# Designing a minibinder against a Corynebacterium muconolactone isomerase domain-containing protein

Target sequence: MSNPYLVIIRATTPDDMDPEVRADLLQRTRDMLPAGFYQVVGQRSVAGILETEDIDAWVAQLPLAPWAEVEVTALRQR

Starting binder sequence: MILRRLRSEDGDIEVILVLSKDDDGKLFFQVARPRGKKPVELTIPIGKGKKERVVLSSPNRIVYKSVVFELSREEADEILDEIAEEFGMEEIE

The predicted pose of the binder on its target:
């Protein structure tokens, strides 16, 4: 059963990460996001609505996951 | 990919530890707090004498914080087993 979530992803990449590696991780992560994700004004974060059957797995599969902080709020259908 | 998923549930505190490996084979874990109201604090050895402190203090939402291990899978499993025993966590799934 797929459930909707409000998701905010914040990059926590270390300062000494190779810039090319960081850029690749960010781009691959952006490429995996469904339509409708937005840049959060004033933050290094993106936010959007995700539907998934397993939120833990979805978060863990993000290319940026090892260097991300992810906030999730469960939503309900009306 | 998720390698292990552990869950602690104790009244006002619930924590999930997820050990994962990314597409490049890097081991990391995530600490998530799906339903707890009390703050959770863990200090986790990550290798080479380094420790990471994870504090989850957001009672109204689930937060995943990630820590990258500089350890072998065997060493990471041992650390996760020790945390699971200390906090009464069970394997889930």
């Amino acid at each position: 059963m797929s459930n909707p979530y409000l998701v905010i992803i914040r990059a926590t990449t270390p300062d000494d990460m190779d810039p090319e590696v960081r850029a690749d991780l960010l781009q691959r992560t952006r490429d995996m996001l469904p339509a409708g994700f937005y840049q959060v004004v004033g933050q290094r974060s993106v936010a959007g609505i995700l539907e998934t059957e397993d939120i833990d797995a979805w978060v863990a599969q993000l290319p940026l996951a090892p260097w991300a902080e992810v906030e999730v709020t469960a939503l309900r259908q009306r | 990919m998720i390698l292990r998923r552990l869950r602690s549930e104790d009244g006002d505190i619930e924590v999930i530890l997820v050990l994962s490996k990314d597409d490049d084979g890097k081991l990391f874990f995530q600490v998530a707090r799906p339903r707890g109201k009390k703050p959770v604090e863990l200090t986790i050895p990550i290798g080479k004498g380094k420790k990471e402190r994870v504090v989850l203090s957001s009672p109204n939402r689930i937060v995943y914080k990630s820590v990258v291990f500089e350890l072998s899978r065997e060493e990471a499993d041992e650390i996760l087993d020790e945390i699971a025993e200390e906090f009464g966590m069970e394997e889930i799934e």

Nothing here is measured in a lab: the structures and the effect of each edit are computer predictions.

## The binder's sheet and the target's edge strand

In round 1, are the binder edits Gln30 to Asn and Val63 to Ala bad news for predicted binding? Yes, it falls far below the baseline, which for now is the starting design. Gln30 only grazes the target's Val59, Ala60 and Ala65, while Val63 rests against its Glu71. Shortening both may leave the interface underfilled, but the model cannot place this variant reliably.

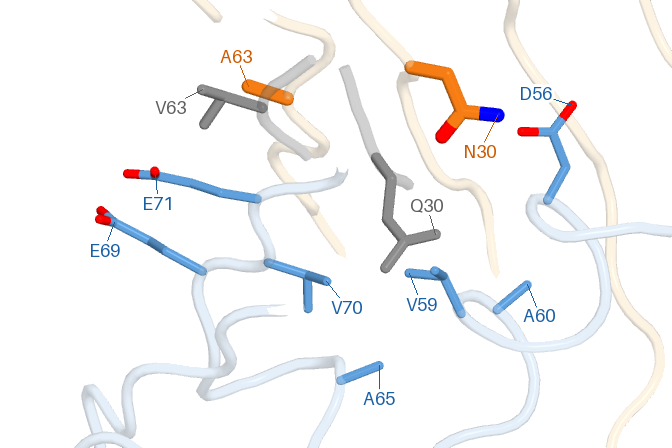
Val63 to Ala and Gln30 to Asn near the target's Val59, Ala60 and Glu71, with old side chains gray, new ones orange and target residues blue. Dashes in these pictures mark polar contacts in a single prediction; the text goes by what most predictions agree on, which may be fewer bonds.

Does predicted binding rise in round 2, after Gln30 to Asn, Lys65 to Arg and Ser66 to Ala? No, it falls steeply. Lys65 lies against the target's Glu69, whereas Arg only brushes its Ala68. Alanine at 66 still meets the target's Pro66 but lacks the hydroxyl that lets serine hydrogen-bond to the backbone of target Ala65. Either loss could matter, as could Asn30, present in both setbacks.

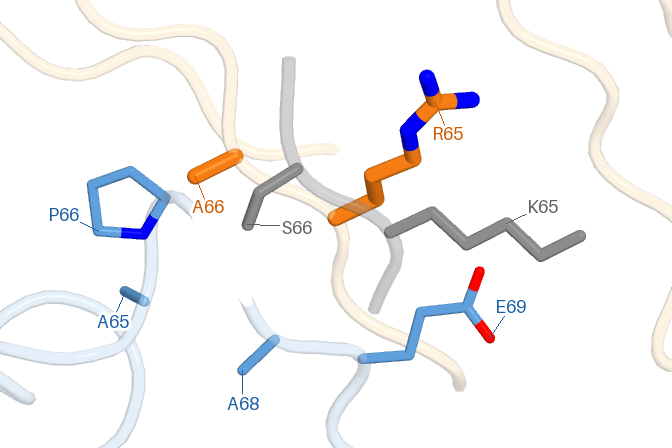
Ser66 to Ala and Lys65 to Arg beside the target's Ala65, Pro66, Ala68 and Glu69.

Relative to the baseline, would round 3's Arg5 to Asn and Tyr64 to Gly be expected to raise or lower binding? Lower it, most likely by a lot, and no trustworthy pose emerges. Arg5 forms salt bridges with the target's Asp54 and Asp56. Tyr64 covers its Asp56, Val59, Val70 and Val72 while pairing backbones with Val70. The edits remove both a complementary charge and a broad nonpolar surface, and glycine may also loosen the strand.

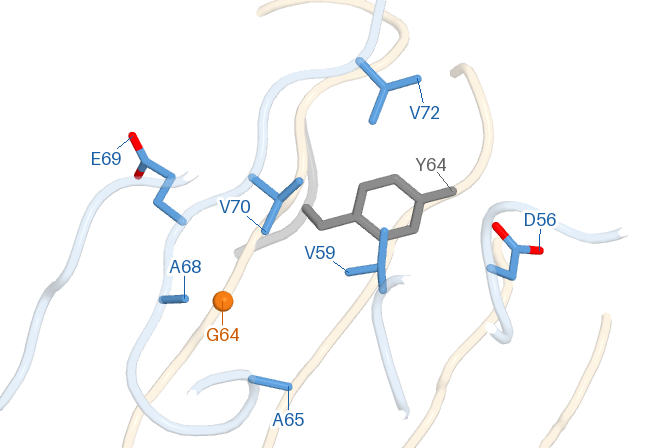
Tyr64 to Gly, laid onto the baseline's pose, with the target's Asp56, Val59, Val70 and Val72.

In round 4, do Phe28 to Arg and Ser66 to Arg spell trouble for predicted binding? Yes, it suffers badly, and the pose is again uncertain. Both original residues sit against the target's loop at Ala65 and Pro66. That small, uncharged patch probably has little to offer two long, positive side chains.

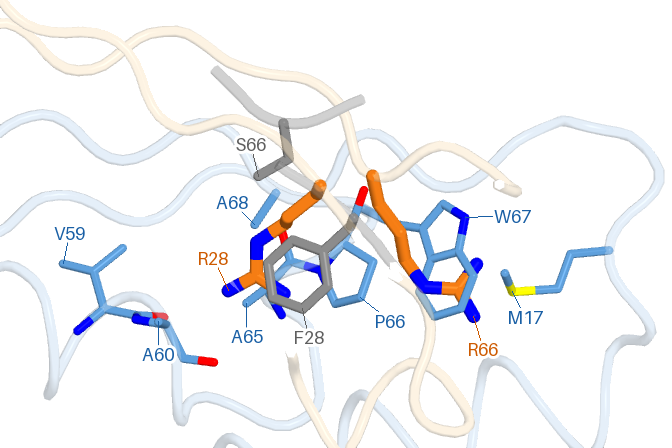
Ser66 to Arg and Phe28 to Arg, laid onto the baseline's pose, near the target's Ala65, Pro66 and Trp67.

Does predicted binding improve with round 5's Ile2 to Met, Asp24 to Phe and Phe28 to Tyr? No, it falls. Tyr28 keeps the loop contacts and hydrogen-bonds to the backbone of target Ala60, while Phe24 reaches the target's Val21 and Trp67. Met2, however, loses isoleucine's hold on the target helix at Asp56, Ala57 and Ala60. That loss, or the cost of burying a hydroxyl, may outweigh the additions.

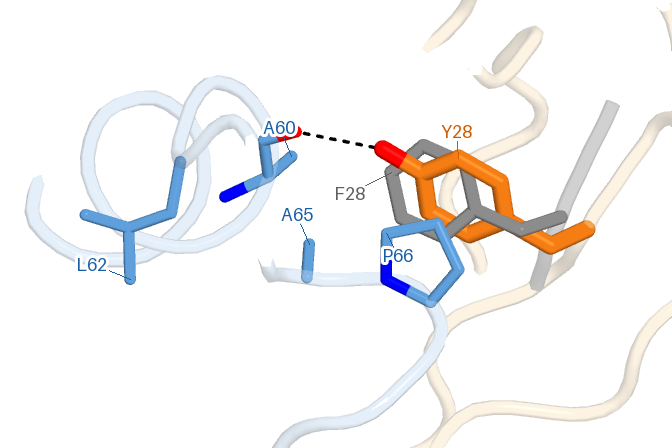
Phe28 to Tyr beside the target's Ala60, Leu62, Ala65 and Pro66.

Would round 6's Arg5 to Met, Gln30 to Asn and Tyr64 to Leu be expected to strengthen or weaken binding? Weaken it greatly, with no dependable pose. Methionine cannot replace Arg5's salt bridges, and leucine has neither Tyr64's flat ring nor the hydroxyl that bonds to target Asp56. All three positions have figured in earlier drops, so the blame cannot be divided.

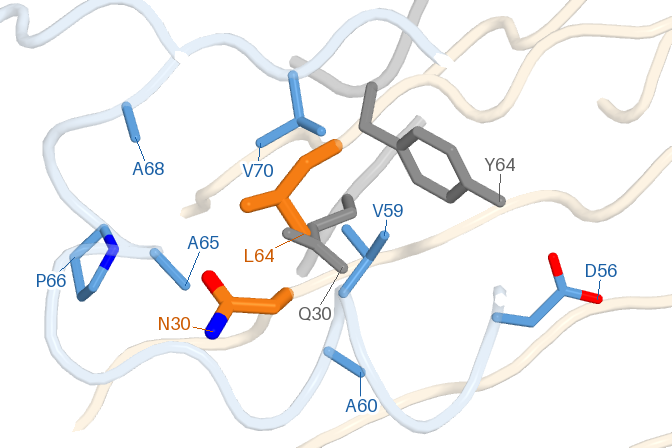
Tyr64 to Leu and Gln30 to Asn near the target's Asp56, Val59, Ala60 and Val70.

In round 7, are Ala32 to Lys, Val63 to Thr and Val68 to Pro bad news? No, good news: predicted binding rises, and all three join the baseline. Ala32 has no steady partner, but lysine reaches the target's Asp56 and forms a salt bridge. Thr63 keeps valine's contact with target Glu71, and Pro68 meets the target's Trp67 where valine meets its Pro66. The binder's Ser66 also gains a backbone hydrogen bond to target Ala68. Better charge pairing and longer strand pairing are both plausible causes.

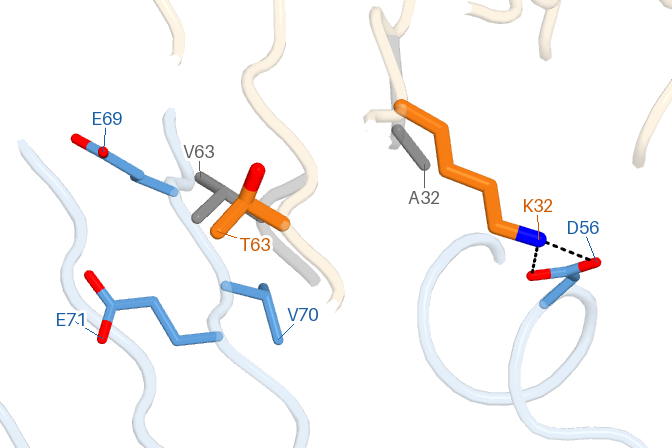
Val63 to Thr and Ala32 to Lys with the target's Asp56, Glu69, Val70 and Glu71.

Does predicted binding climb in round 8, after Phe28 to Trp and Tyr64 to Leu? No, it drops sharply. Trp28 adds the target's Ala60 to its loop contacts. Leu64 retains the backbone pairing and touches target Val59 and Val70, but loses Asp56 and Val72. Leucine appears too small for the surface tyrosine spans, though the bulkier Trp28 may also contribute.

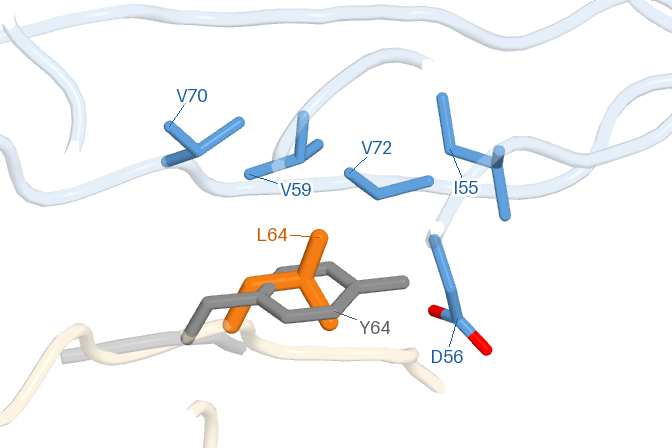
Tyr64 to Leu among the target's Ile55, Asp56, Val59, Val70 and Val72.

## The binder's loops and the adjoining strands

Against the baseline, should round 9's Asp22 to Ala and Gln30 to Met raise or lower binding? Raise it, the model predicts, and both edits are kept. Gln30 merely skims the target's Val59, whereas methionine settles on its Ala60, a nonpolar match that could explain the gain. Position 22 stays only lightly in touch with the target, but its neighbor Lys21 gains a backbone hydrogen bond to target Arg28.

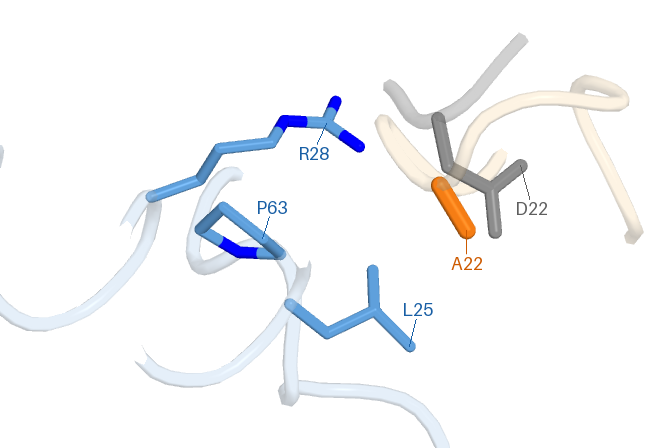
Asp22 to Ala near the target's Leu25, Arg28 and Pro63.

In round 10, do Asp23 to Glu, Arg61 to His and Tyr64 to Phe hurt predicted binding? No, it stays about level, and the baseline stands. Phe64 loses the hydrogen bond to target Asp56 but keeps all of tyrosine's packing, suggesting that the ring matters more than the hydroxyl. His61 trades a salt bridge with target Glu71 for a hydrogen bond to Thr73, and Glu23 leaves the target's Arg28 for its Trp67.

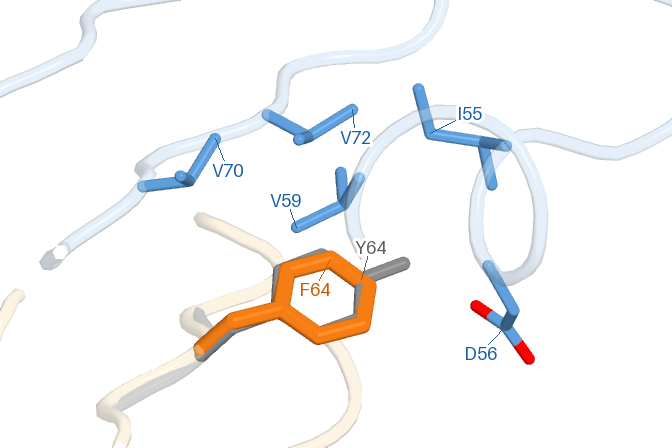
Tyr64 to Phe among the target's Ile55, Asp56, Val59, Val70 and Val72.

Does predicted binding rise with round 11's Asp23 to Leu and Ile62 to Leu? No, it stays flat, and neither is kept. Asp23 has a mixed environment, attracted by the target's Arg28 but close to its negative Asp24. Leucine swaps both for nonpolar contact with target Leu25, Pro66 and Trp67, perhaps an even trade. Leu62 preserves isoleucine's packing and backbone bond with target Val72.

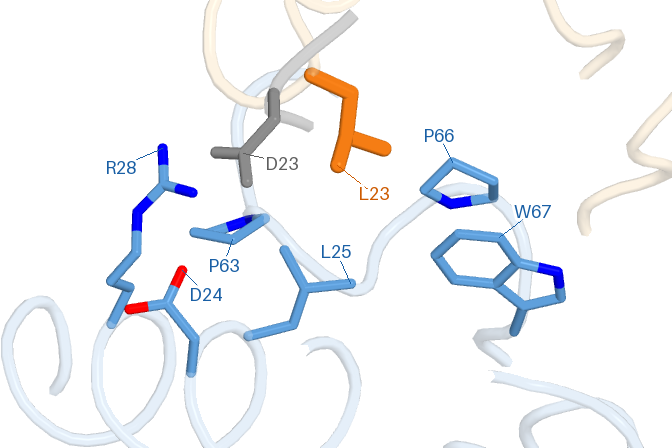
Asp23 to Leu near the target's Asp24, Leu25, Arg28, Pro66 and Trp67.

Would round 12's Lys32 to Asn, Tyr64 to Ile and Pro68 to Tyr be expected to raise or lower binding? Lower it, and by a wide margin. Asn32 reduces the salt bridge with target Asp56 to a hydrogen bond. Ile64 keeps the backbone pairing, but of tyrosine's packing partners only Val59 remains. Tyr68 touches the same target residues as proline, so the lost charge and ring are the likelier causes.

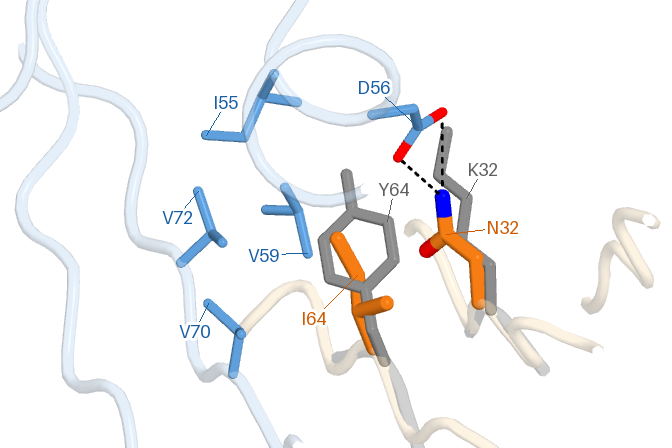
Tyr64 to Ile and Lys32 to Asn with the target's Asp56, Val59, Val70 and Val72.

## Around the target's Pro66 loop and Glu71

In round 13, are Lys21 to Phe, Phe28 to His and Ser66 to Gln bad news for predicted binding? Yes, it suffers heavily. Phe21 makes only faint contact with the target's Arg28 and Gln61, and the more polar His28 lets go of its Ala65. Gln66 hydrogen-bonds to the backbone of target Ala60, giving up serine's bonds to Ala65 and Ala68. Serine's short reach probably suits this tight spot beside the loop.

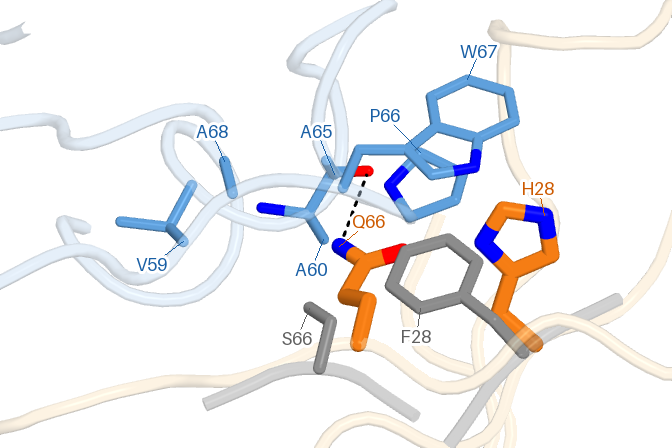
Ser66 to Gln and Phe28 to His near the target's Ala60, Ala65, Pro66 and Ala68.

Is predicted binding higher after round 14's Ile2 to Val and Phe28 to Trp? No, it is lower. The shorter Val2 loses the target's Asp56 and hardly reaches its Ala60. Trp28 again adds contact with Ala60, with no net benefit. The drop is smaller than in round 8, hinting that Leu64 does additional harm there, although the baselines differ.

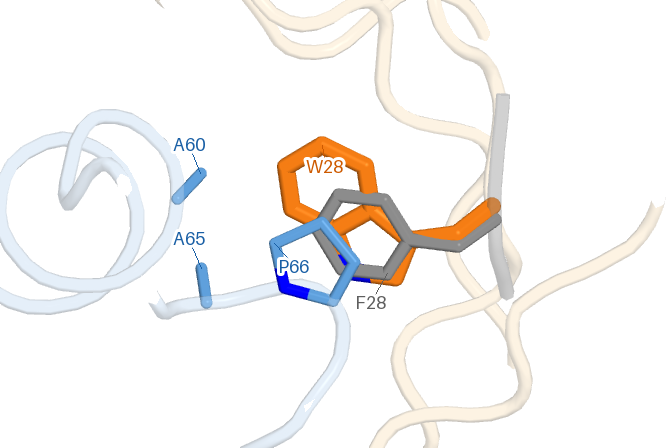
Phe28 to Trp against the target's Ala60, Ala65 and Pro66.

Relative to the baseline, would round 15's Ser20 to Met and Arg61 to Asn raise or lower binding? Neither; it is predicted to stay much the same, so the baseline holds. Met20 turns serine's slight contact with the target's Pro63 and Pro66 into real packing, while Asn61 abandons the salt bridge with target Glu71. The two may cancel, or neither may matter much.

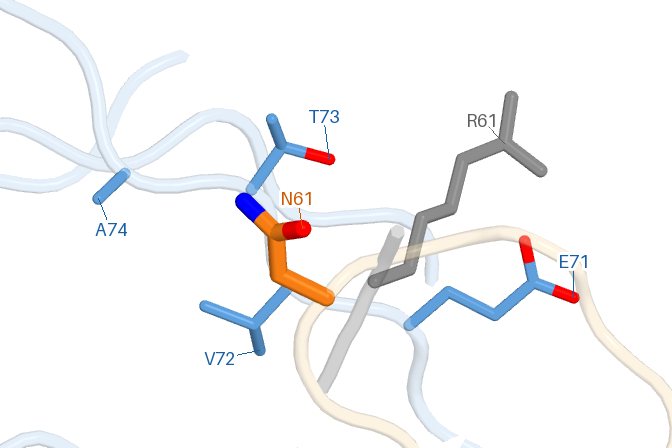
Arg61 to Asn beside the target's Glu71, Val72 and Thr73.

In round 16, do Arg5 to Tyr and Phe28 to Met set predicted binding back? Yes, it declines. Tyr5 touches and hydrogen-bonds to the target's Asp56 but cannot offset its charge, which may count for more with the binder's Glu14 nearby. Met28 meets the same target Ala65 and Pro66 as phenylalanine, though a flexible chain may cover them less well than a ring.

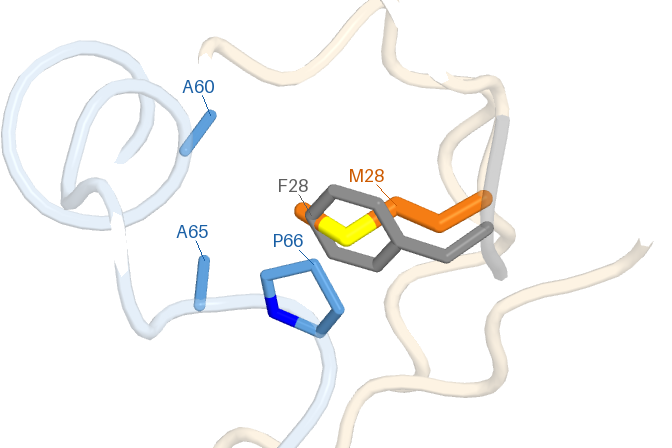
Phe28 to Met against the target's Ala60, Ala65 and Pro66.

Does predicted binding rise after round 17's Asp23 to Asn and Pro68 to Ser? No, it barely moves, and neither edit is adopted. Asn23 sheds aspartate's charge interactions, touches the target's Trp67 and hydrogen-bonds to the backbone of its Pro63. Ser68 replaces proline's packing with a hydrogen bond to the backbone of target Pro66. Both loop positions seem able to accept different chemistry.

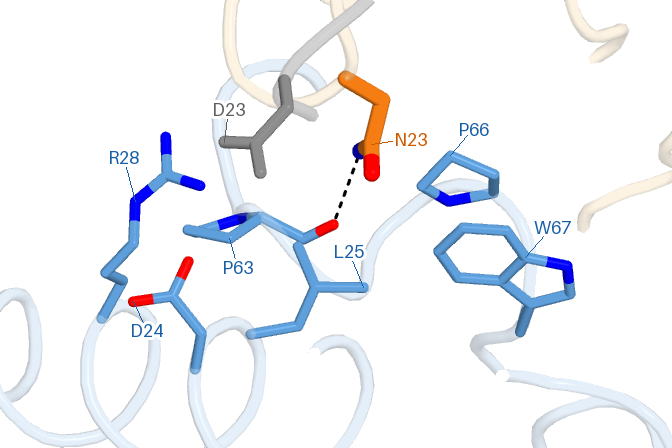
Asp23 to Asn near the target's Asp24, Arg28, Pro63 and Trp67.

Would round 18's Lys21 to Ala and Arg61 to Lys be expected to raise or lower binding? Raise it, most likely, and both are carried forward. Ala21 keeps the backbone hydrogen bond to target Arg28 but no longer touches the target's Gln61. Lys61 preserves arginine's packing and salt bridge with target Glu71. With nothing new gained, the contacts do not explain the improvement.

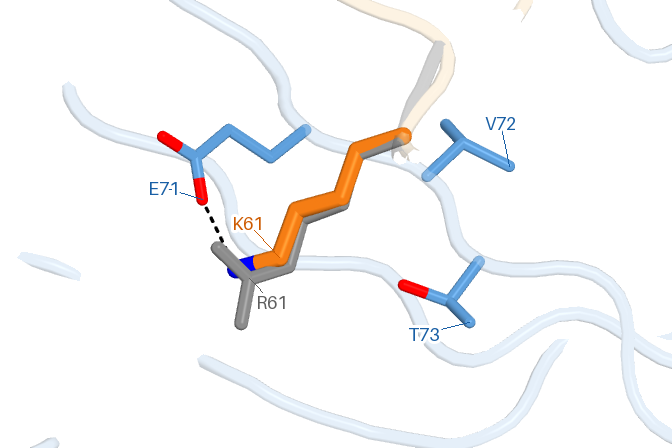
Arg61 to Lys beside the target's Glu71, Val72 and Thr73.

## The whole interface

The best design comes from round 18. It carries Ala21, Ala22, Met30, Lys32, Lys61, Thr63 and Pro68, and is predicted to bind far better than the starting design, with a confidently modelled interface.

Final binder sequence: MILRRLRSEDGDIEVILVLSAADDGKLFFMVKRPRGKKPVELTIPIGKGKKERVVLSSPNKITYKSVPFELSREEADEILDEIAEEFGMEEIE

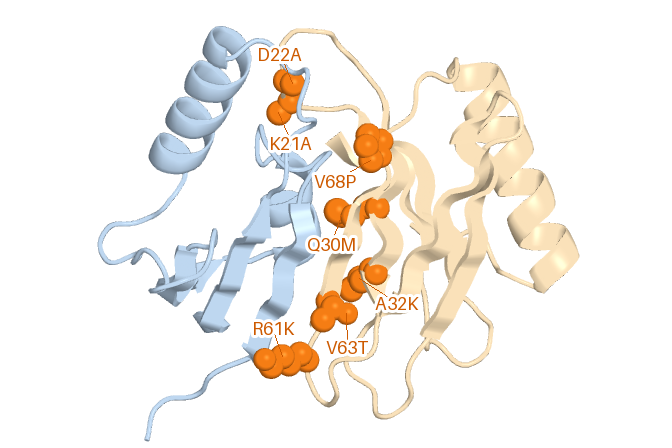
The final complex, with the target pale blue, the binder pale orange and side chains that differ from the start as orange spheres.

What does this target want from a binder? Every round combines edits, so the preferences are inferred. The predictions favor a strand that pairs with the target's edge, through binder positions 62, 64 and 66 opposite target Val72, Val70 and Ala68. Position 64 calls for an aromatic ring, Tyr or Phe, across the target's Val59, Val70 and Val72, and position 62 accepts Ile or Leu. At the target's Ala65 and Pro66, the predictions favor Phe at 28 and a small, hydrogen-bonding Ser at 66.

Along the target's helix, they favor nonpolar Ile2 and Met30 over Ala60, and positive Arg5 and Lys32 beside Asp56. Lysines at 61 and 65 complement the target's Glu71 and Glu69, although the charge at 61 appears dispensable. Positions 23 and 68 leave room for variation.

The predictions argue against Gly, Leu or Ile at 64, Asn at 30, replacing Ile2, Phe28 or Ser66, and removing positive charge near the target's Asp56. They favor preserving this core over adding bulk, since an extra contact does not reliably improve modelled binding.